Interviewer: The target is the HPr-rel-A system PqqD family peptide chaperone from Burkholderiales.

Target sequence: MSVALATGRFVFLRPDDVVCHVFSDGVVVYDEADGSVQALSPVAGEALLVCKSAGTIGVAELAARLELDQPSREELDSVSALLGQFESMGFLEHTAA

Starting minibinder: MSRSSRRRRGRYSDREIFELAIEIAEEILRLESGGPPSVFSIARLLVRVLKLLGARVTRVRFI

Co-folded model of the target and the binder:
Amino acid sequence: MSVALATGRFVFLRPDDVVCHVFSDGVVVYDEADGSVQALSPVAGEALLVCKSAGTIGVAELAARLELDQPSREELDSVSALLGQFESMGFLEHTAA
Amino acid sequence: MSRSSRRRRGRYSDREIFELAIEIAEEILRLESGGPPSVFSIARLLVRVLKLLGARVTRVRFI
């Protein structure tokens, strides 16, 4: 993970259109704008909910909110990958720091 | 008055439809399995229930 990605910000797009329902083993997401339904793992679901609640967030901030204490390089890469995946799904937009 | 009162299907927001569909899917799966259903099974049934209730469903993904 490059330093630029570690300092980048992600903005949660259309928070009022993205409806989430939490279960013990994951999160179901319905996007009212395009009719998409996603089933997310517990970690991915928590990450999306944190992003939605924060409005704007970076990799280090998300890792901290997921309670990753002194996250490893692999953990930071995983968090960064989640943010990139959420961007590719249309939930987030990356902005340069 | 004529926009909303004449269109019964427009009474529920998509959020309300989603919440109702979740409840229906959970209940059906609980009756079938006797225990709490997985999020995967709920999402699969939810899509069918959403369509039945008139909500648009264009994509389903599992992450």
């Amino acid at each position: 993970m490059s330093v630029a990605l570690a300092t980048g910000r992600f903005v949660f797009l259309r928070p009022d259109d993205v409806v989430c329902h939490v279960f013990s083993d994951g999160v179901v997401v319905y996007d009212e704008a395009d009719g998409s339904v996603q089933a997310l793992s517990p970690v991915a679901g928590e990450a999306l909910l944190v992003c939605k609640s924060a409005g704007t967030i970076g990799v280090a901030e998300l890792a901290a909110r997921l309670e990753l204490d002194q996250p490893s390089r692999e953990e930071l890469d995983s968090v960064s990958a989640l943010l990139g995946q959420f961007e590719s799904m249309g939930f987030l937009e990356h902005t340069a720091a | 008055m004529s926009r909303s009162s004449r269109r019964r299907r427009g009474r529920y927001s998509d959020r309300e439809i989603f919440e109702l569909a979740i409840e229906i899917a959970e209940e059906i799966l609980r009756l079938e399995s006797g225990g709490p259903p997985s999020v995967f099974s709920i999402a699969r049934l939810l899509v069918r229930v959403l369509k039945l209730l008139g909500a648009r469903v264009t994509r389903v993904r599992f992450i």

All structures and binding changes here are computed predictions, unconfirmed by measurement.

The first trial is I63L, at the end of the binder's strand, where isoleucine touches target L40 and M89 and pairs with the backbone of A39 and S41. Which version binds more strongly?

Designer: Neither; they look equivalent in prediction, so the starting design remains our template. Leucine keeps those contacts except the S41 bond, suggesting either hydrophobic shape fits.

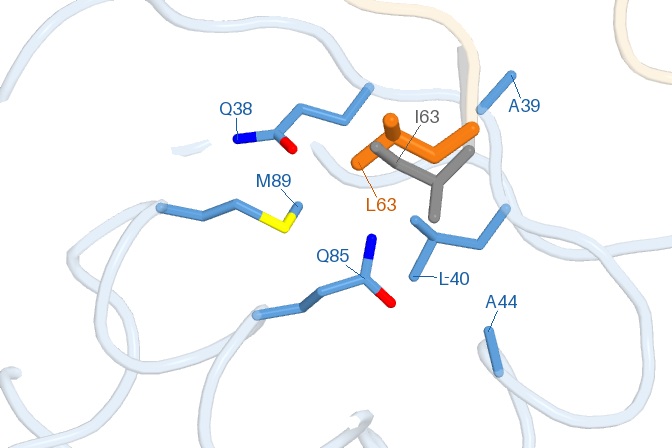
I63L is shown with the old side chain gray, the new one orange, and target residues, including A39, L40 and M89, blue. Here and below, any dashes link polar atoms that lie close in one sampled model; the text follows the consensus of the predictions, so the two can differ.

Interviewer: In the binder's first helix, F18 rests against target V19, H21, V28 and Y30. Does F18M compromise binding?

Designer: Yes, predicted binding falls. The variant cannot be placed reliably, but methionine may cover this patch less well than a broad ring.

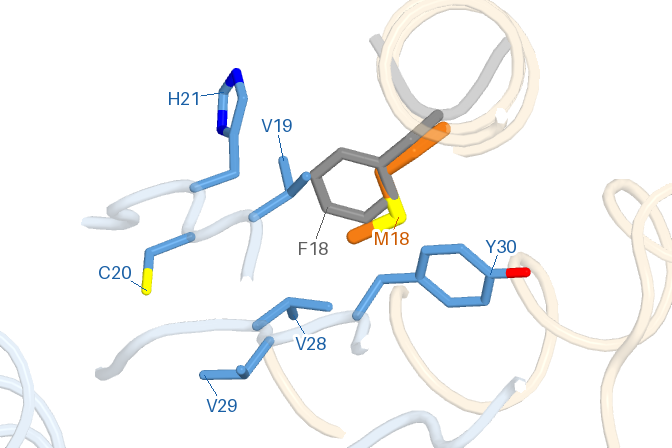
F18M appears beside target V19, H21, V28 and Y30.

Interviewer: Binder loop residue R56 hydrogen-bonds to target Y30 through its backbone, bonds to A33's backbone and touches D34. Should R56A be avoided?

Designer: Yes, binding is expected to drop. There is no dependable structure, though alanine presumably cannot replace arginine's side-chain hydrogen bond.

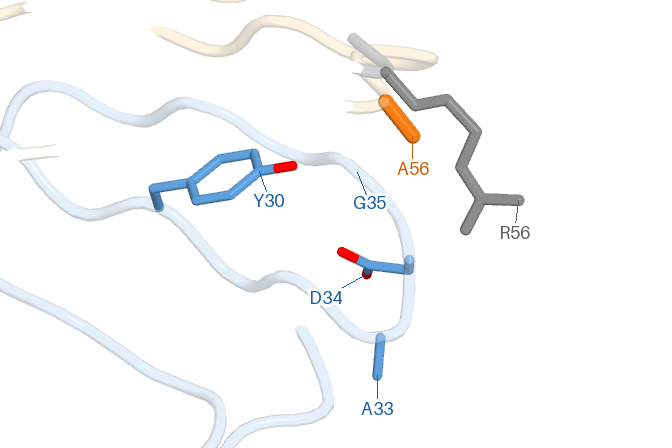
R56A is drawn with target Y30, A33 and D34.

Interviewer: S38T and R56D change that same arginine and a binder loop serine that grazes target D25. Weaker or stronger?

Designer: Weaker, by prediction, and the placement is again uncertain. Aspartate near target D34 could be repelled, but this trial cannot separate the mutations.

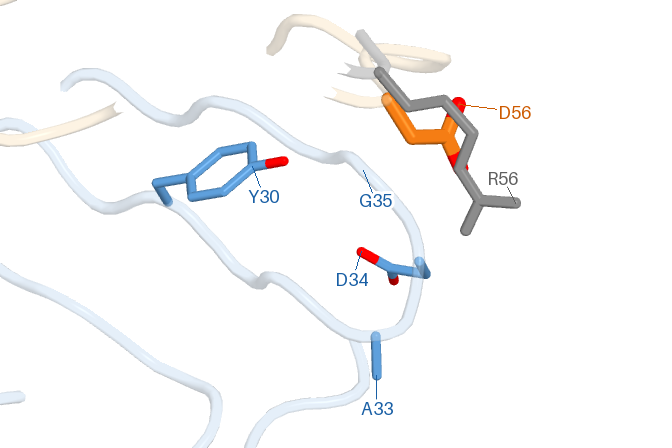
R56D is shown near target Y30, A33 and D34.

Interviewer: L50, in the binder's second helix, leans on target Y30. How does L50M rank against the template?

Designer: The variant is predicted to be stronger and becomes the template. Methionine also touches Y30; its flexible, sulfur-containing chain may settle better against the ring.

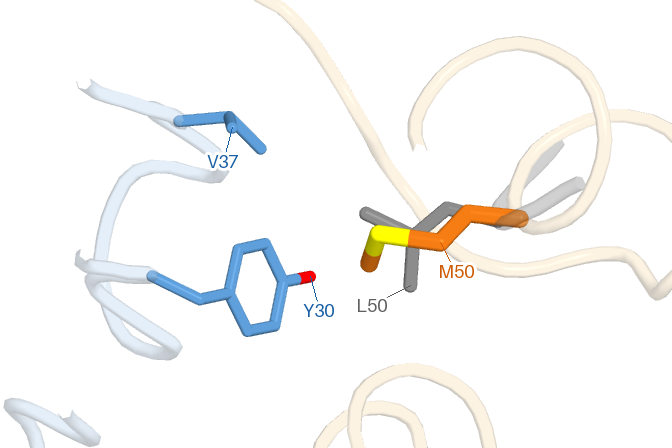
L50M appears with target Y30 and V37.

Interviewer: Binder loop residue V57 only brushes target G35 and V37. Does V57Y compromise binding?

Designer: Yes, modelled binding weakens. Tyrosine merely skims target D34, G35 and S36. Binder V39 gains contact with target V27, but binder R56 loses its backbone bond to target Y30, so the bulky ring may displace the loop.

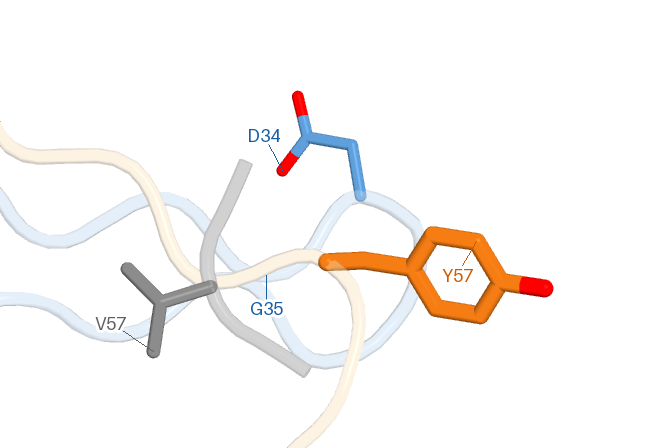
V57Y is shown near target D34 and G35, with the old binder laid onto the new pose.

Interviewer: E26, in the binder's first helix, lies against target F23. Should E26V be avoided?

Designer: No, it boosts predicted binding and is carried forward. Valine keeps that contact, and binder I22 gains one with target V28. A nonpolar side chain probably suits the phenyl ring better than a charged one.

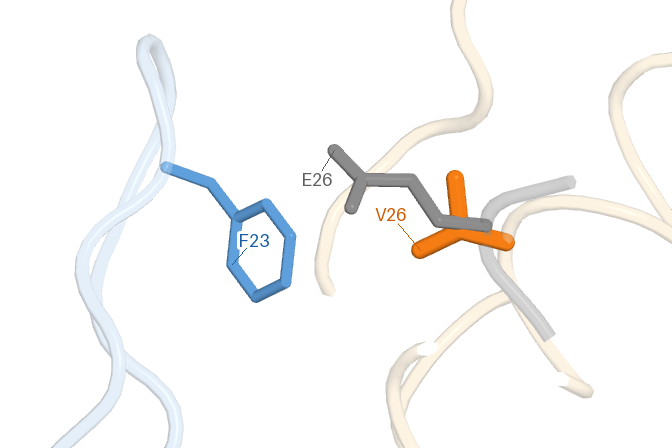
E26V is drawn beside target F23.

Interviewer: F18R replaces the binder's ring on target V19, H21, V28 and Y30. Weaker or stronger?

Designer: Far weaker, the prediction says. Arginine touches V19 and Y30, hydrogen-bonds to H21 and forms a salt bridge with target E32, but loses V28. Binder D14 also loses target Y30, and binder R15 loses target D16 and V19. The new polar bonds apparently cannot repay putting a charge on this largely hydrophobic patch.

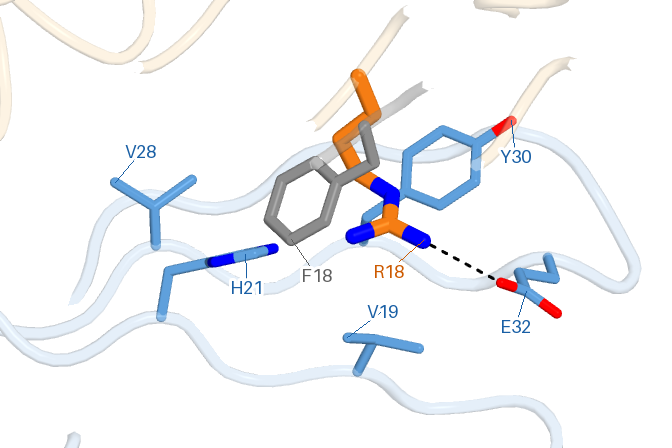
F18R appears among target V19, H21, V28, Y30 and E32.

Interviewer: F18L puts leucine on that same patch. Which binds more strongly, variant or template?

Designer: The template, by prediction. Leucine reaches target V19 and Y30 but not H21 or V28, and binder I22 loses V28 too. Hydrophobicity alone seems insufficient without the ring's breadth.

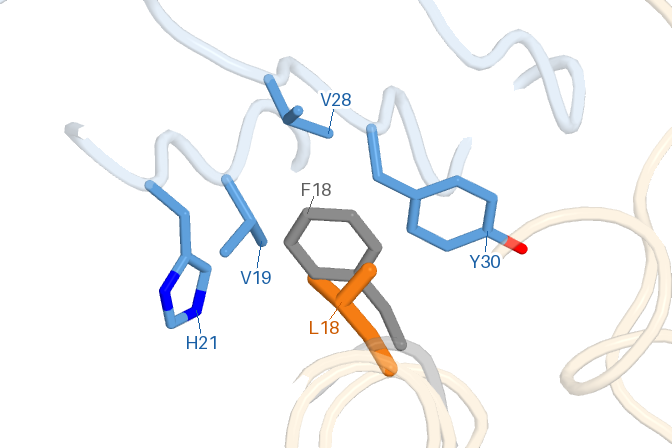
F18L is shown against target V19, H21, V28 and Y30.

Interviewer: R56D alone replaces the binder arginine that meets target Y30, A33 and D34. Does it compromise binding?

Designer: Yes, computed binding declines. Aspartate loses those contacts and only grazes target G35. Together with the alanine result, this suggests arginine's reach and hydrogen bonding matter.

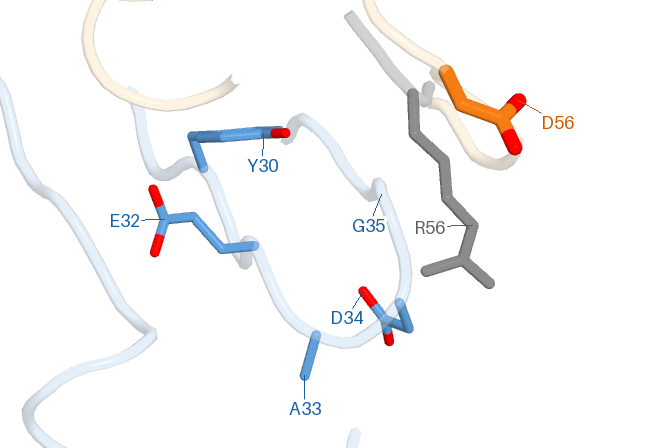
R56D is drawn with target Y30, A33, D34 and G35.

Interviewer: In the binder's strand, R59 touches target S36 and pairs with V37's backbone. Should R59K be avoided?

Designer: Not necessarily; it is predicted to be neutral, and the template keeps arginine. Lysine retains both contacts and adds a salt bridge to target D34, perhaps too exposed to water to help.

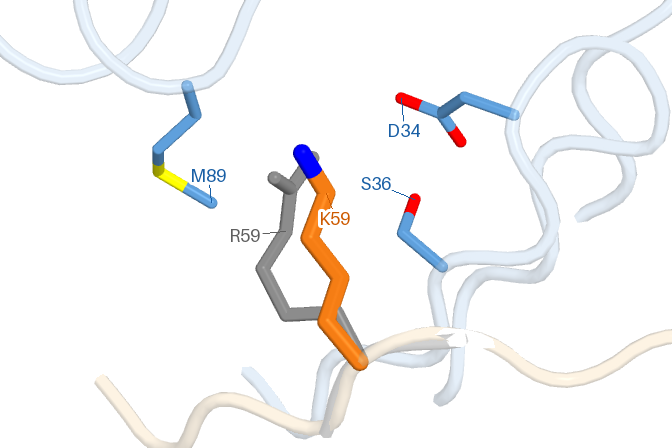
R59K appears near target D34, S36 and M89.

Interviewer: I22, in the binder's first helix, contacts target H21, F23 and V28. Is the binder weaker or stronger with I22L?

Designer: Stronger in prediction, so it joins the template. Leucine keeps H21 and F23 but not V28. Binder V39 and R61 gain target A39 and M89 respectively, while binder R15 stops packing against target E32. The binder may settle differently, though the contacts don't clearly explain the gain.

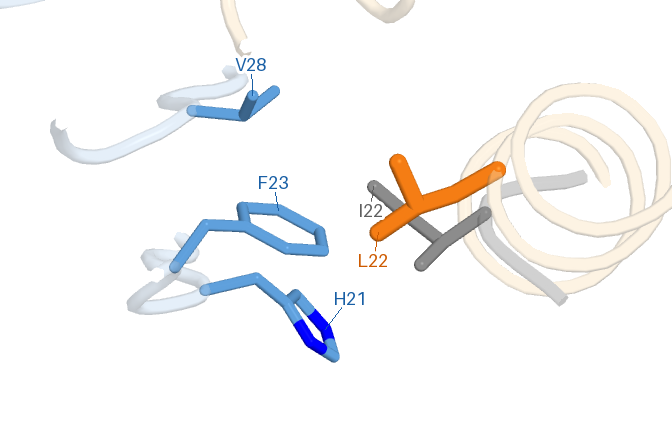
I22L is shown beside target H21, F23 and V28.

Interviewer: S4, in a loop near the binder's N-terminus, has no lasting target contact. How does S4R rank against the template?

Designer: Their predicted binding is equivalent, so serine stays. Arginine finds no steady partner either, which probably explains the tie.

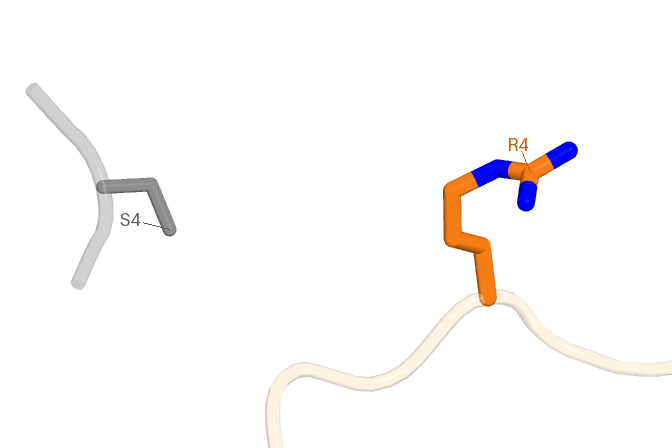
S4R is shown with the old binder laid onto the new pose and no target residue close enough to draw.

Interviewer: E19, in the binder's first helix, touches and hydrogen-bonds to target H21, while V60, in its strand, brushes target V37. Do E19F and V60L together compromise binding?

Designer: No, they are a predicted improvement, and both enter the template. Phenylalanine gives up the hydrogen bond and lies against target V19 and H21, while leucine packs against V37. Binder R15 regains packing with target E32, and binder V39 loses target A39. Fuller hydrophobic coverage may be responsible, but neither mutation can be credited alone.

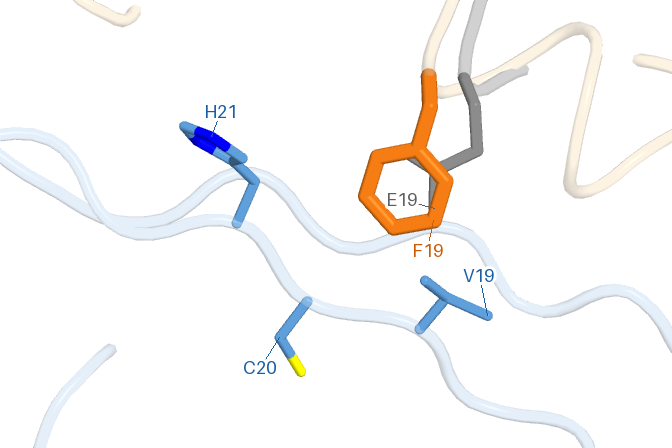
E19F appears with target V19, C20 and H21.

Interviewer: Binder strand residue R61 pairs with the backbone of target V37 and A39 and touches M89. Should R61I be avoided?

Designer: Not necessarily; expected binding is about the same, and the template stands. Isoleucine keeps those contacts and adds target Q38, while binder I63 reaches target Q85. This position probably contributes mainly through its backbone.

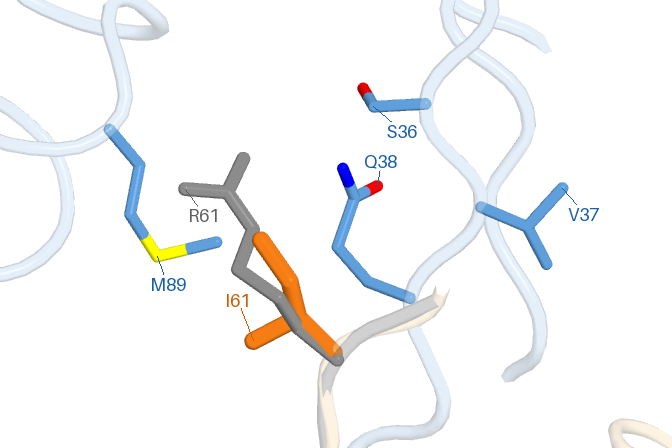
R61I is drawn beside target V37, Q38 and M89.

Interviewer: F40, in the binder's second helix, rests on target A39. Weaker or stronger with F40R?

Designer: Neither, by prediction, so phenylalanine stays. Arginine makes no lasting contact, suggesting this ring contributes little to the interface.

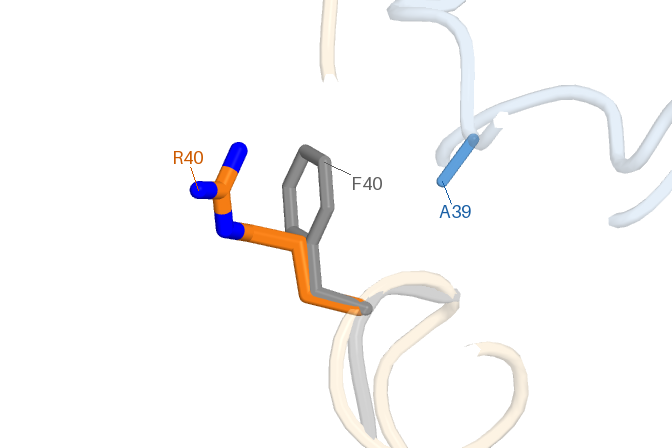
F40R is shown near target A39.

Interviewer: In that same helix, V39 touches target D25 and G26 and bonds to D25 through its backbone, while binder A43 grazes target A39. Which binds more strongly, the template or the variant with V39L and A43L?

Designer: The template, by a large predicted margin. Binder L39 adds target F23 and A39, and binder L43 meets target V28, V37 and A39. However, binder F40 and R61 lose target A39 and M89 respectively, and binder T58 loses a hydrogen bond to target G35's backbone. The extra bulk may wedge the surfaces apart, though either mutation could be responsible.

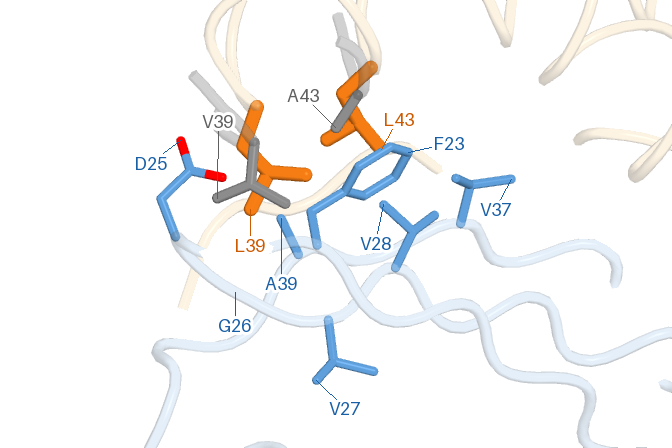
V39L and A43L appear among target F23, D25, G26, V28, V37 and A39.

Interviewer: Which design comes out best overall?

Designer: The one carrying E19F, I22L, E26V, L50M and V60L. It is predicted to bind far better than the start, with a confidently modelled interface.

Its sequence is: MSRSSRRRRGRYSDREIFFLALEIAVEILRLESGGPPSVFSIARLLVRVMKLLGARVTRLRFI

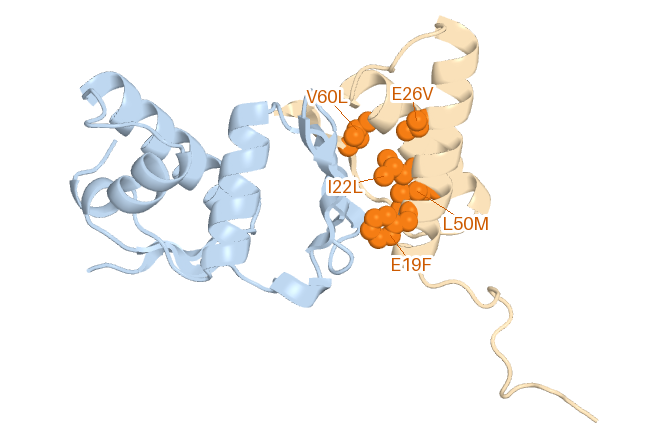
The final complex shows the target in pale blue and the binder in pale orange, with side chains that differ from the start as orange spheres.

Interviewer: What does this target want from a binder?

Designer: The predictions favor nonpolar coverage of target V19, H21, F23, V28 and Y30. On the binder, that means phenylalanine at 18, leucine at 22, valine at 26 and methionine at 50. Phenylalanine at 19 and leucine at 60, the latter facing target V37, are supported as a pair.

They also favor arginine at binder position 56, reaching target A33's backbone. The binder's strand pairs with target V37, A39 and S41 through backbone bonds at positions 59, 61 and 63, each of which tolerates the replacement tried.

They argue against a charged or nonaromatic residue at binder position 18, a short or acidic one at 56, tyrosine at 57, and enlarging 39 and 43 together. Added contacts alone do not ensure better predicted binding, especially when they displace existing ones.